The target is the YlxR domain-containing protein from Peptococcus, possibly just one domain of it.

Target sequence: MSKKVPVRTCLACGEKFPKRDLMRIVRTPEGDFHLDPSGKMQGRGAYLCKQSTCLANSVLRKRLQASFKTSVDDDQFAHLLEEVSAYVDQQ

Starting nanobody, numbered sequentially along the chain: QVQLQQSGGGLVQAGGSLRLSCAASGRTGIFFVMGWFRQAPGKEREFVGGINLALDRPTYADSVRGRFTISRDDAKATVYLQMNSLKPEDTAVYYCATSNKVYADWSDQQAFIWGQGTQVTVSS

Predicted starting complex, target first:
């Protein structure tokens, strides 16, 4: 059949996955980063696969900064990763 | 379950170099820190150095600062300990350790998953 599942690129590894297999990250107007599990938060989203090599990848912070065109300090990045870790642990 | 596979130990003359590897395998959990400890016979296990993989930030014990360097290969889920200017007092079994906490407490050794150890022997 010609039906196609939406795919997105993982921010860290650059590989393509079905959208529902990825975690969506959104930046708030206040400049904070959060997971968007429902996919319904407004704004630009970036996507990240659940592989541990992607979540601990040294390129991830740089790619996040490029994708959202902003600097990301240690606390912002660590907070996002703690949220991601909690989410993955609950799955 | 994460499992750690260590390699790279051996015998070397003082002043020489070795590179230890610690590769993570298994498909569950996220680990954000990787570190090395060492234990000489009759002594307690001591911290050598570690890296916060999330923040890309290494930390070293004073006894190895300037001689040992930690690097990473994210595609292979592997962290390396490059040991230069080795001294006989560096002789020990080296253990790698990992944790799923972004901010690890290296003094809380029970919070880590441990590799099996690799022998490093430095002859004078």

All structures and binding effects described here come from computational prediction, not laboratory measurement.

Predicted binding for the R57E/A111K variant was weaker than for the parent sequence, which was kept. In the binder's CDR2, R57 had formed a salt bridge with target D74, while A111 in CDR3 had no steady contact. The variant could not be placed reliably on the target. Glutamate facing aspartate may have caused repulsion, though the two replacements were not separated.

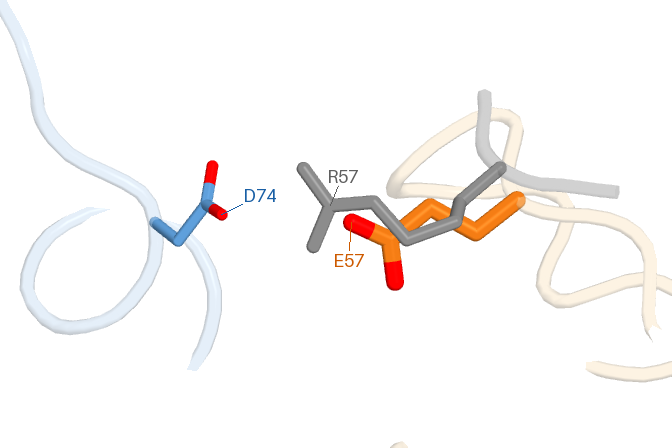
R57E beside target D74, with the old side chain in gray, the new one in orange and target residues in blue. Here and below, any dashes link polar atoms that lie close in one sampled model; the discussion ignores those that don't recur across predictions.

In silico, A54F/V102K looked like a large downgrade and was dropped. Binder A54 in CDR2 had only grazed target F77 and L81, and V102 in CDR3 had rested against target A78 and E82. No trustworthy complex emerged. A bulky ring may have lacked room, or lysine may have suited the partly nonpolar surface poorly, despite the nearby glutamate.

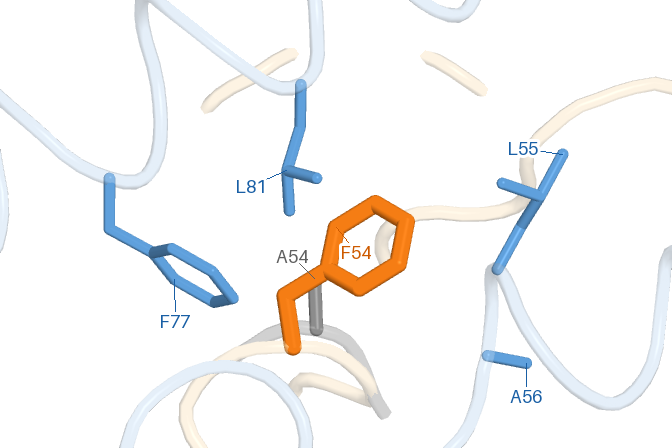
A54F with target L55, A56, F77 and L81.

Altering the binder by F32V/L53K/V102I greatly loosened its modelled grip, and the parent sequence stayed. The ring of F32 in CDR1 had covered target L55, A56, L81 and S85, with L53 in CDR2 brushing target A56. The variant's position was too uncertain to read contacts from. Shrinking the ring, adding a charge beside that largely hydrophobic patch or enlarging V102 could each have contributed.

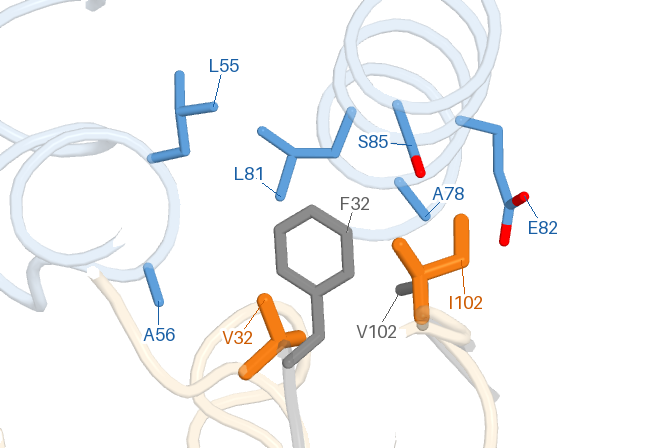
V102I and F32V, overlaid on the earlier design's pose, with target L55, A56, A78, L81, E82 and S85.

After Y103R, the binder was predicted to hold the target more tightly, and this variant became the parent sequence. The CDR3 tyrosine had simply leaned on target A78. Arginine kept that contact and added a salt bridge to target D75 and a hydrogen bond to the backbone of target D74, while binder V102 gained contact with target L81. A long, positively charged side chain seems well matched to this acidic stretch of helix.

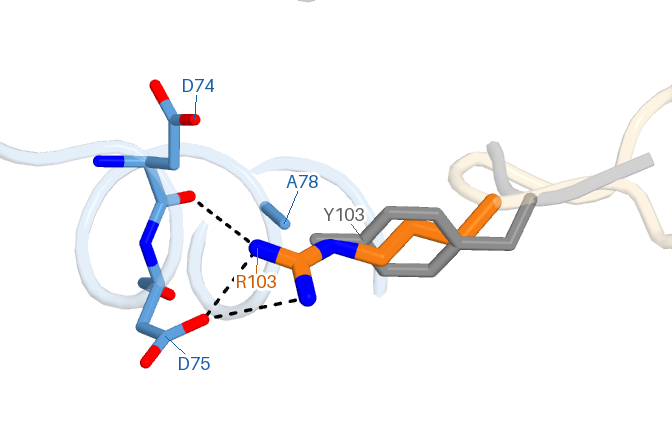
Y103R with target D74, D75 and A78.

With F32Y/R57L, computed binding worsened, so neither replacement was kept. Binder F32 had lain against target L55, L81 and S85, whereas tyrosine met A56 and L81. Leucine at binder position 57 gave up the salt bridge and only skimmed target D74. The added hydroxyl may have shifted the ring on its patch, but the effects of the two changes could not be told apart.

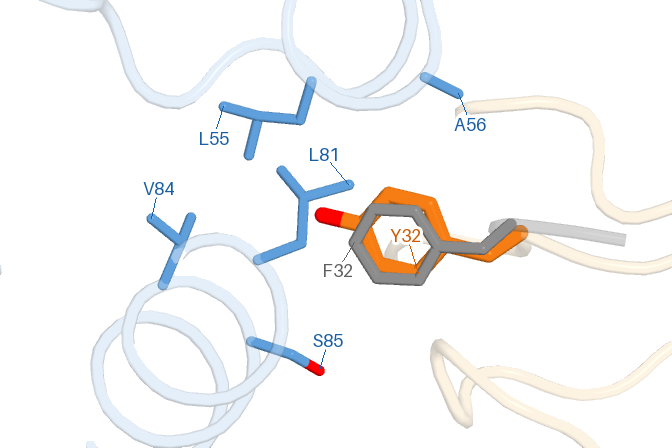
F32Y with target L55, A56, L81, V84 and S85.

The F31Y/F32V/N100A variant came back with lower predicted affinity and was set aside. At binder position 31 in CDR1, faint contacts with target S52 and A56 disappeared. V32 reached only target A56, leaving L55, L81 and S85, and binder I30 lost target V88. In CDR3, N100 had grazed target S85 and D89, and alanine grazed only S85. Reduced hydrophobic coverage is a plausible explanation.

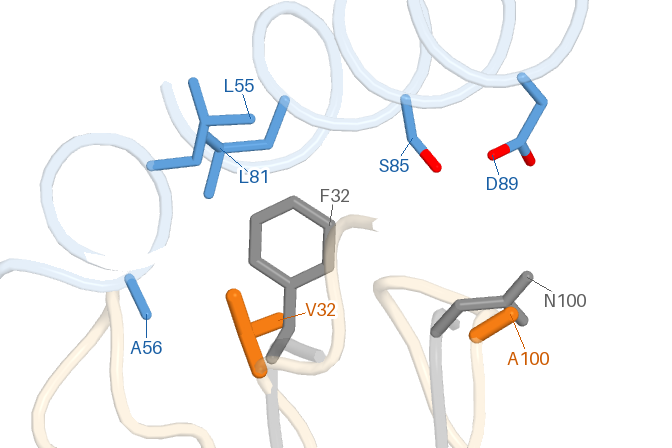
F32V and N100A with target L55, A56, L81, S85 and D89.

Binding strength for K101R was predicted to be about level with the parent sequence, which stayed unchanged. Neither lysine nor arginine at this CDR3 position made steady contact with the target, and the swap preserved the positive charge, so there was apparently little to gain or lose.

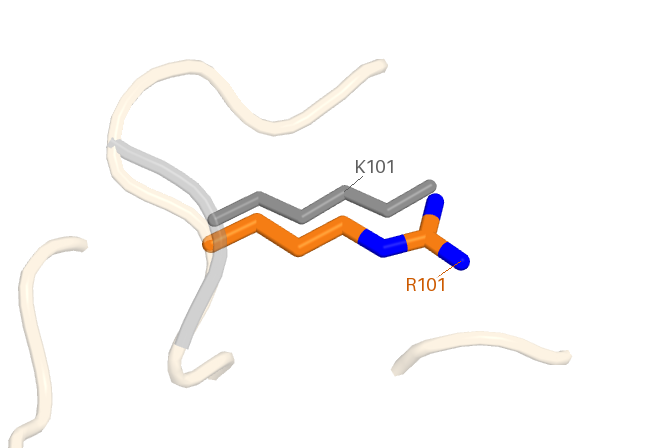
K101R, with no target residue close enough to be drawn.

Checked in silico, T28N/F31P/K101R looked like an upgrade, and all three replacements were carried forward. Binder positions 28 in CDR1 and 101 in CDR3 had no steady contact before or after, and proline grazed target S52 and A56 as phenylalanine had. The new interaction lay elsewhere, in a hydrogen bond from the backbone of binder N100 to target S85. Since K101R alone had been neutral, the gain probably needed at least one CDR1 change. Proline restricts the backbone and might have steadied that loop.

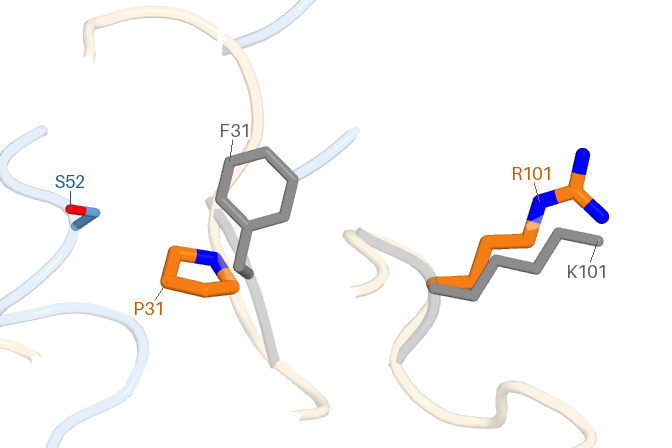
F31P and K101R with target S52.

The single replacement L55S loosened the binder's predicted grip considerably and was discarded. This CDR2 leucine had sat against target D74, and with serine the complex could no longer be modelled with confidence. Although its partner was charged, the leucine's nonpolar bulk seems to have mattered, perhaps by filling space at the interface or supporting the loop.

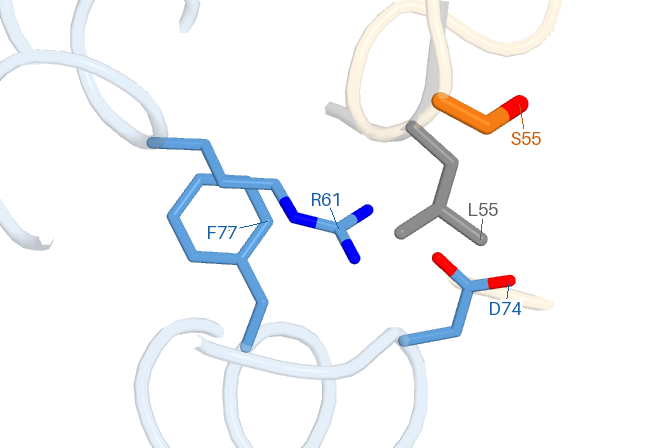
Binder L55S with target R61, D74 and F77.

After L53P/V102I, the binder was expected to hold on far more loosely, so the parent sequence stood. Binder position 53 traded a light touch on target A56 for contact with L81, while I102 met target A78, L81 and E82 just as valine had. Binder L55 and R57 both lost target D74, and in the framework R72 lost its packing with target S58 as binder D74 gained some. These shifts suggest that proline distorted CDR2, though isoleucine could not be cleared.

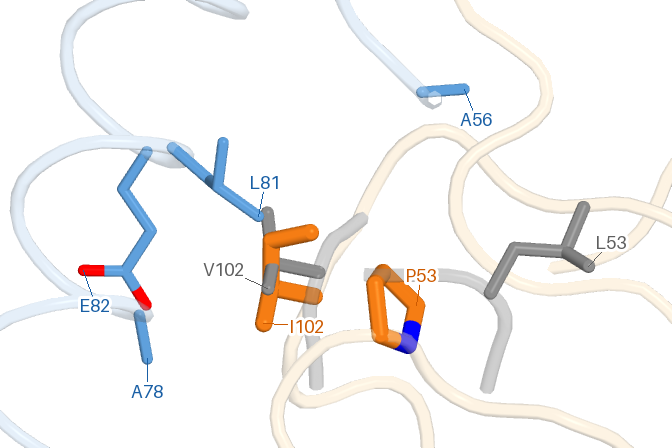
V102I and L53P with target A56, A78, L81 and E82.

For F32Y/L55W/V102I, predicted binding worsened sharply, and the variant was dropped. Binder Y32 kept the ring's contacts with target A56 and L81 and added a hydrogen bond to the L81 backbone. W55 left target D74 for F77 and A78, and I102 kept valine's partners. Meanwhile, binder I30 lost target S52, and the binder's R72 and D74 each lost an interaction with target S58. The larger side chains may have nudged the binder out of place, at a cost the new bond did not repay.

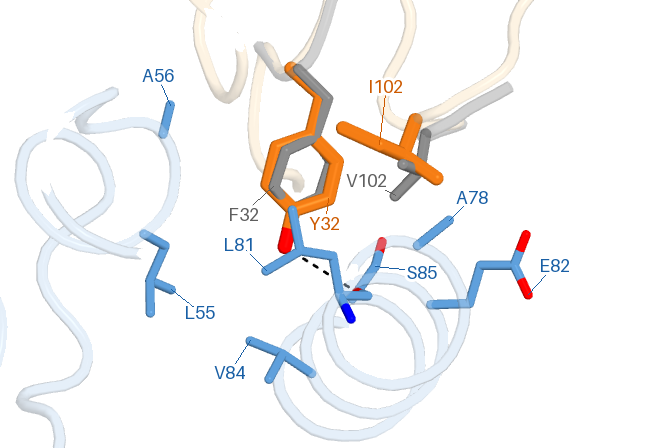
F32Y and V102I with target L55, A56, A78, L81, E82, V84 and S85.

Computed affinity fell steeply with I30W/P31V/N100S, and none of these was retained. Binder I30 in CDR1 had nestled among target S52, L55, S85 and V88. The binder now shifted, with W30 against target L48, K50, L60 and V84, and V31 brushing target L55 instead of S52 and A56. S100 lost asparagine's hydrogen bonds to target S85 and D89, and binder D74 lost target N57. Tryptophan may have been too large for the original site, although it was not tried alone.

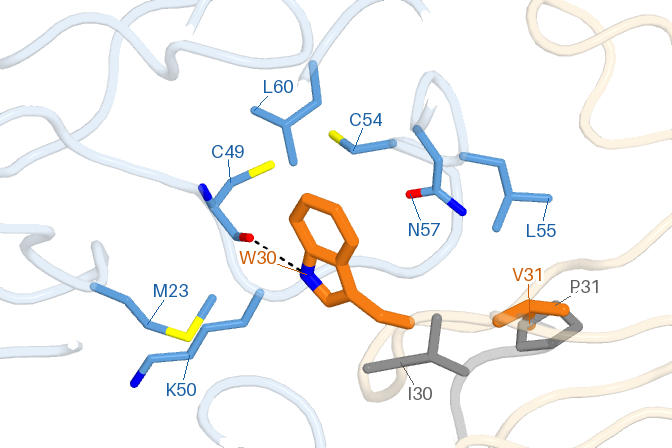
I30W and P31V with target residues including C49, K50, C54, L55 and L60.

Predicted binding for N100Y was weaker than for the parent sequence, which remained in place. The binder's asparagine had hydrogen bonded to target D89 and, through its backbone, to target S85. Tyrosine made neither bond and only skimmed S85. A compact polar residue probably lets CDR3 settle closer to this helix than a large ring does.

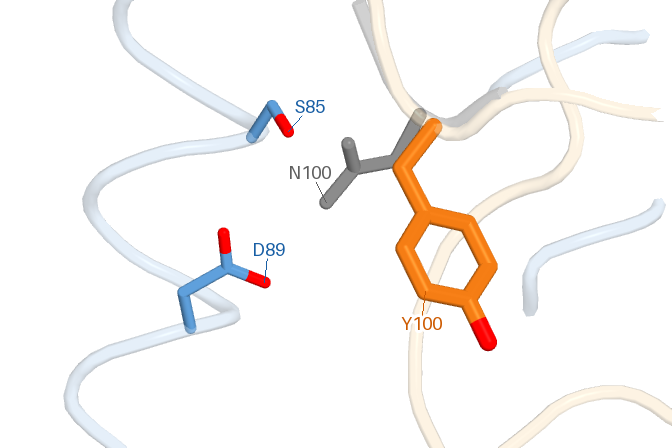
N100Y with target S85 and D89.

In silico, L53P/V102Q looked like a major downgrade and went no further. Binder L53 had lightly touched target A56, and V102 had fitted against target A78, L81 and E82. The variant yielded no dependable placement. Proline may again have disturbed CDR2, and polar glutamine may have been a poor substitute against alanine and leucine.

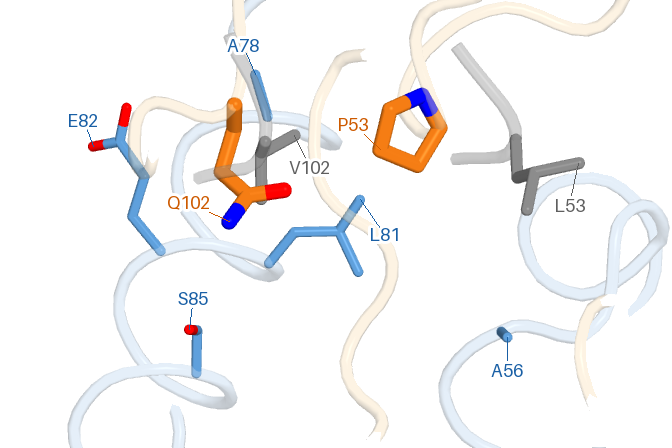
V102Q and L53P with target A56, A78, L81, E82 and S85.

Altering the binder by I30V/P58T tightened its modelled grip, making this the new parent sequence. V30 kept target S52 and L55 but gave up isoleucine's contacts with S85 and V88. Binder position 58 in CDR2 had no steady contact either way. In CDR3, the backbones of V102 and R103 both gained hydrogen bonds to target E82. A smaller side chain at 30 or a freer backbone at 58 may have let the binder reseat itself.

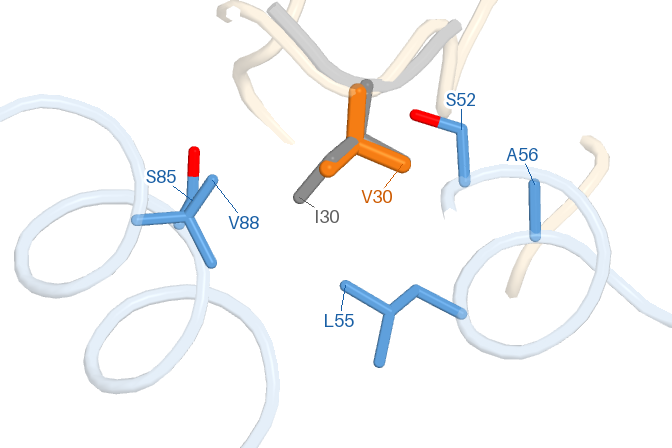
I30V with target S52, L55, A56, S85 and V88.

After F32Y/L55Y/R103Y, the binder was predicted to hold on much more loosely, and the variant was discarded. Binder F32 had covered the patch around target L55 and L81, binder L55 had met target D74, and R103 had engaged target D75, A78 and E82. No reliable complex was obtained. Undoing the earlier gain at 103 probably contributed, alongside changes at two hydrophobic contacts.

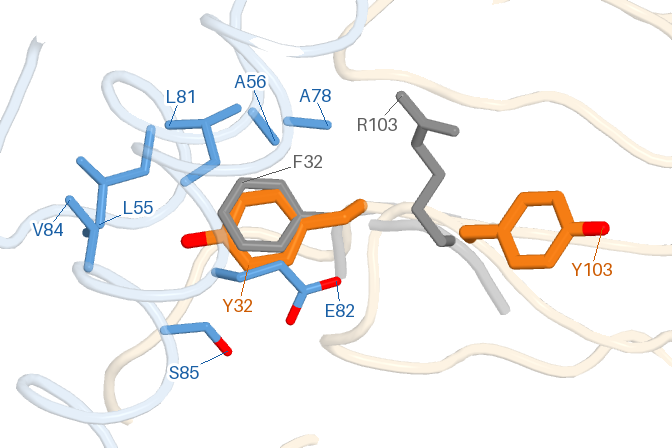
F32Y and R103Y, overlaid on the earlier design's pose, with target L55, A56, A78, L81, E82, V84 and S85.

With R57H, computed binding held about steady, and the parent sequence kept its arginine. Histidine lost the salt bridge to target D74 and made no steady contact in its place. That bridge therefore seems dispensable in this background, which cautions against blaming its loss alone for the earlier R57E and R57L variants.

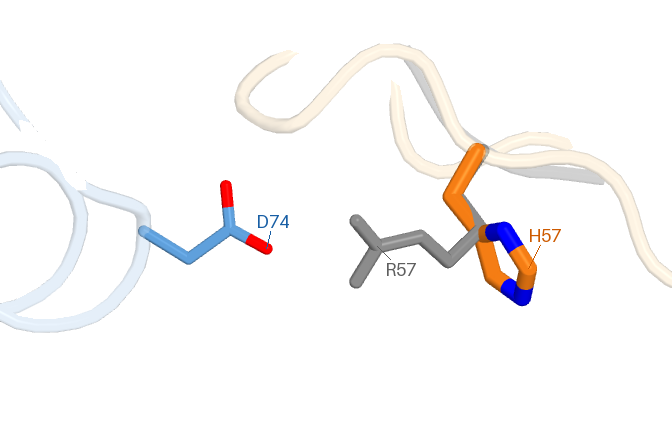
R57H with target D74.

The G29F variant showed higher predicted affinity and was carried forward. The CDR1 glycine's backbone had hydrogen bonded to target D89, whereas phenylalanine only brushed target S52 and V88. Binder N100 also lost its bond to D89, but binder N28 now lay against target Q91 and hydrogen bonded to its backbone. The ring's own contacts hardly explain the gain, which may have come from a reshaped loop.

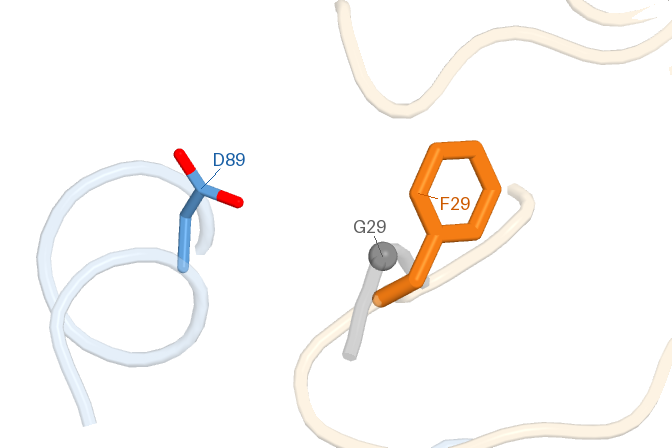
G29F with target D89.

The best design overall thus combined T28N/G29F/I30V/F31P/P58T/K101R/Y103R. It was predicted to bind far better than the starting nanobody, with a confidently modelled interface.

Final sequence: QVQLQQSGGGLVQAGGSLRLSCAASGRNFVPFVMGWFRQAPGKEREFVGGINLALDRTTYADSVRGRFTISRDDAKATVYLQMNSLKPEDTAVYYCATSNRVRADWSDQQAFIWGQGTQVTVSS

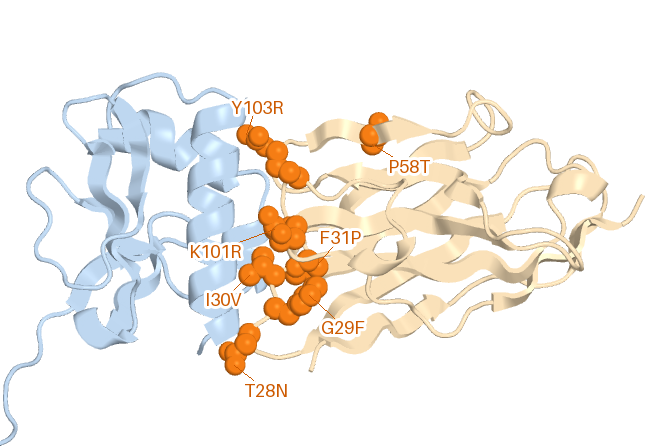
The final complex, with the target in pale blue, the binder in pale orange and side chains differing from the start as orange spheres.

For this target, the predictions favor hydrophobic coverage of its L55, A56, L81 and V88, supplied by a modest aliphatic residue at binder position 30 and phenylalanine at 32. They also favor valine at 102 against target A78 and L81, and leucines at binder positions 53 and 55. Of these positions, only 55 was changed on its own.

Around that core, they favor polar partners for the target's acidic helix. Arginine at 103, which paired with target D75, had the clearest support. Binder R101 paired with target E82 in the final model despite being neutral when tried alone, while the R57 bridge to target D74 appeared optional. Binder N100 bonded to target S85, N28 reached target Q91 with phenylalanine beside it at 29, and the framework's R72 and D74 held target A56 through S58.

The predictions argue against serine at binder position 55 and tyrosine at 100. Less certainly, because these came only in combinations, they also disfavor large aromatics at 30, 54 or 55, proline or lysine at 53, glutamate at 57, and the replacements tried for F32 and V102.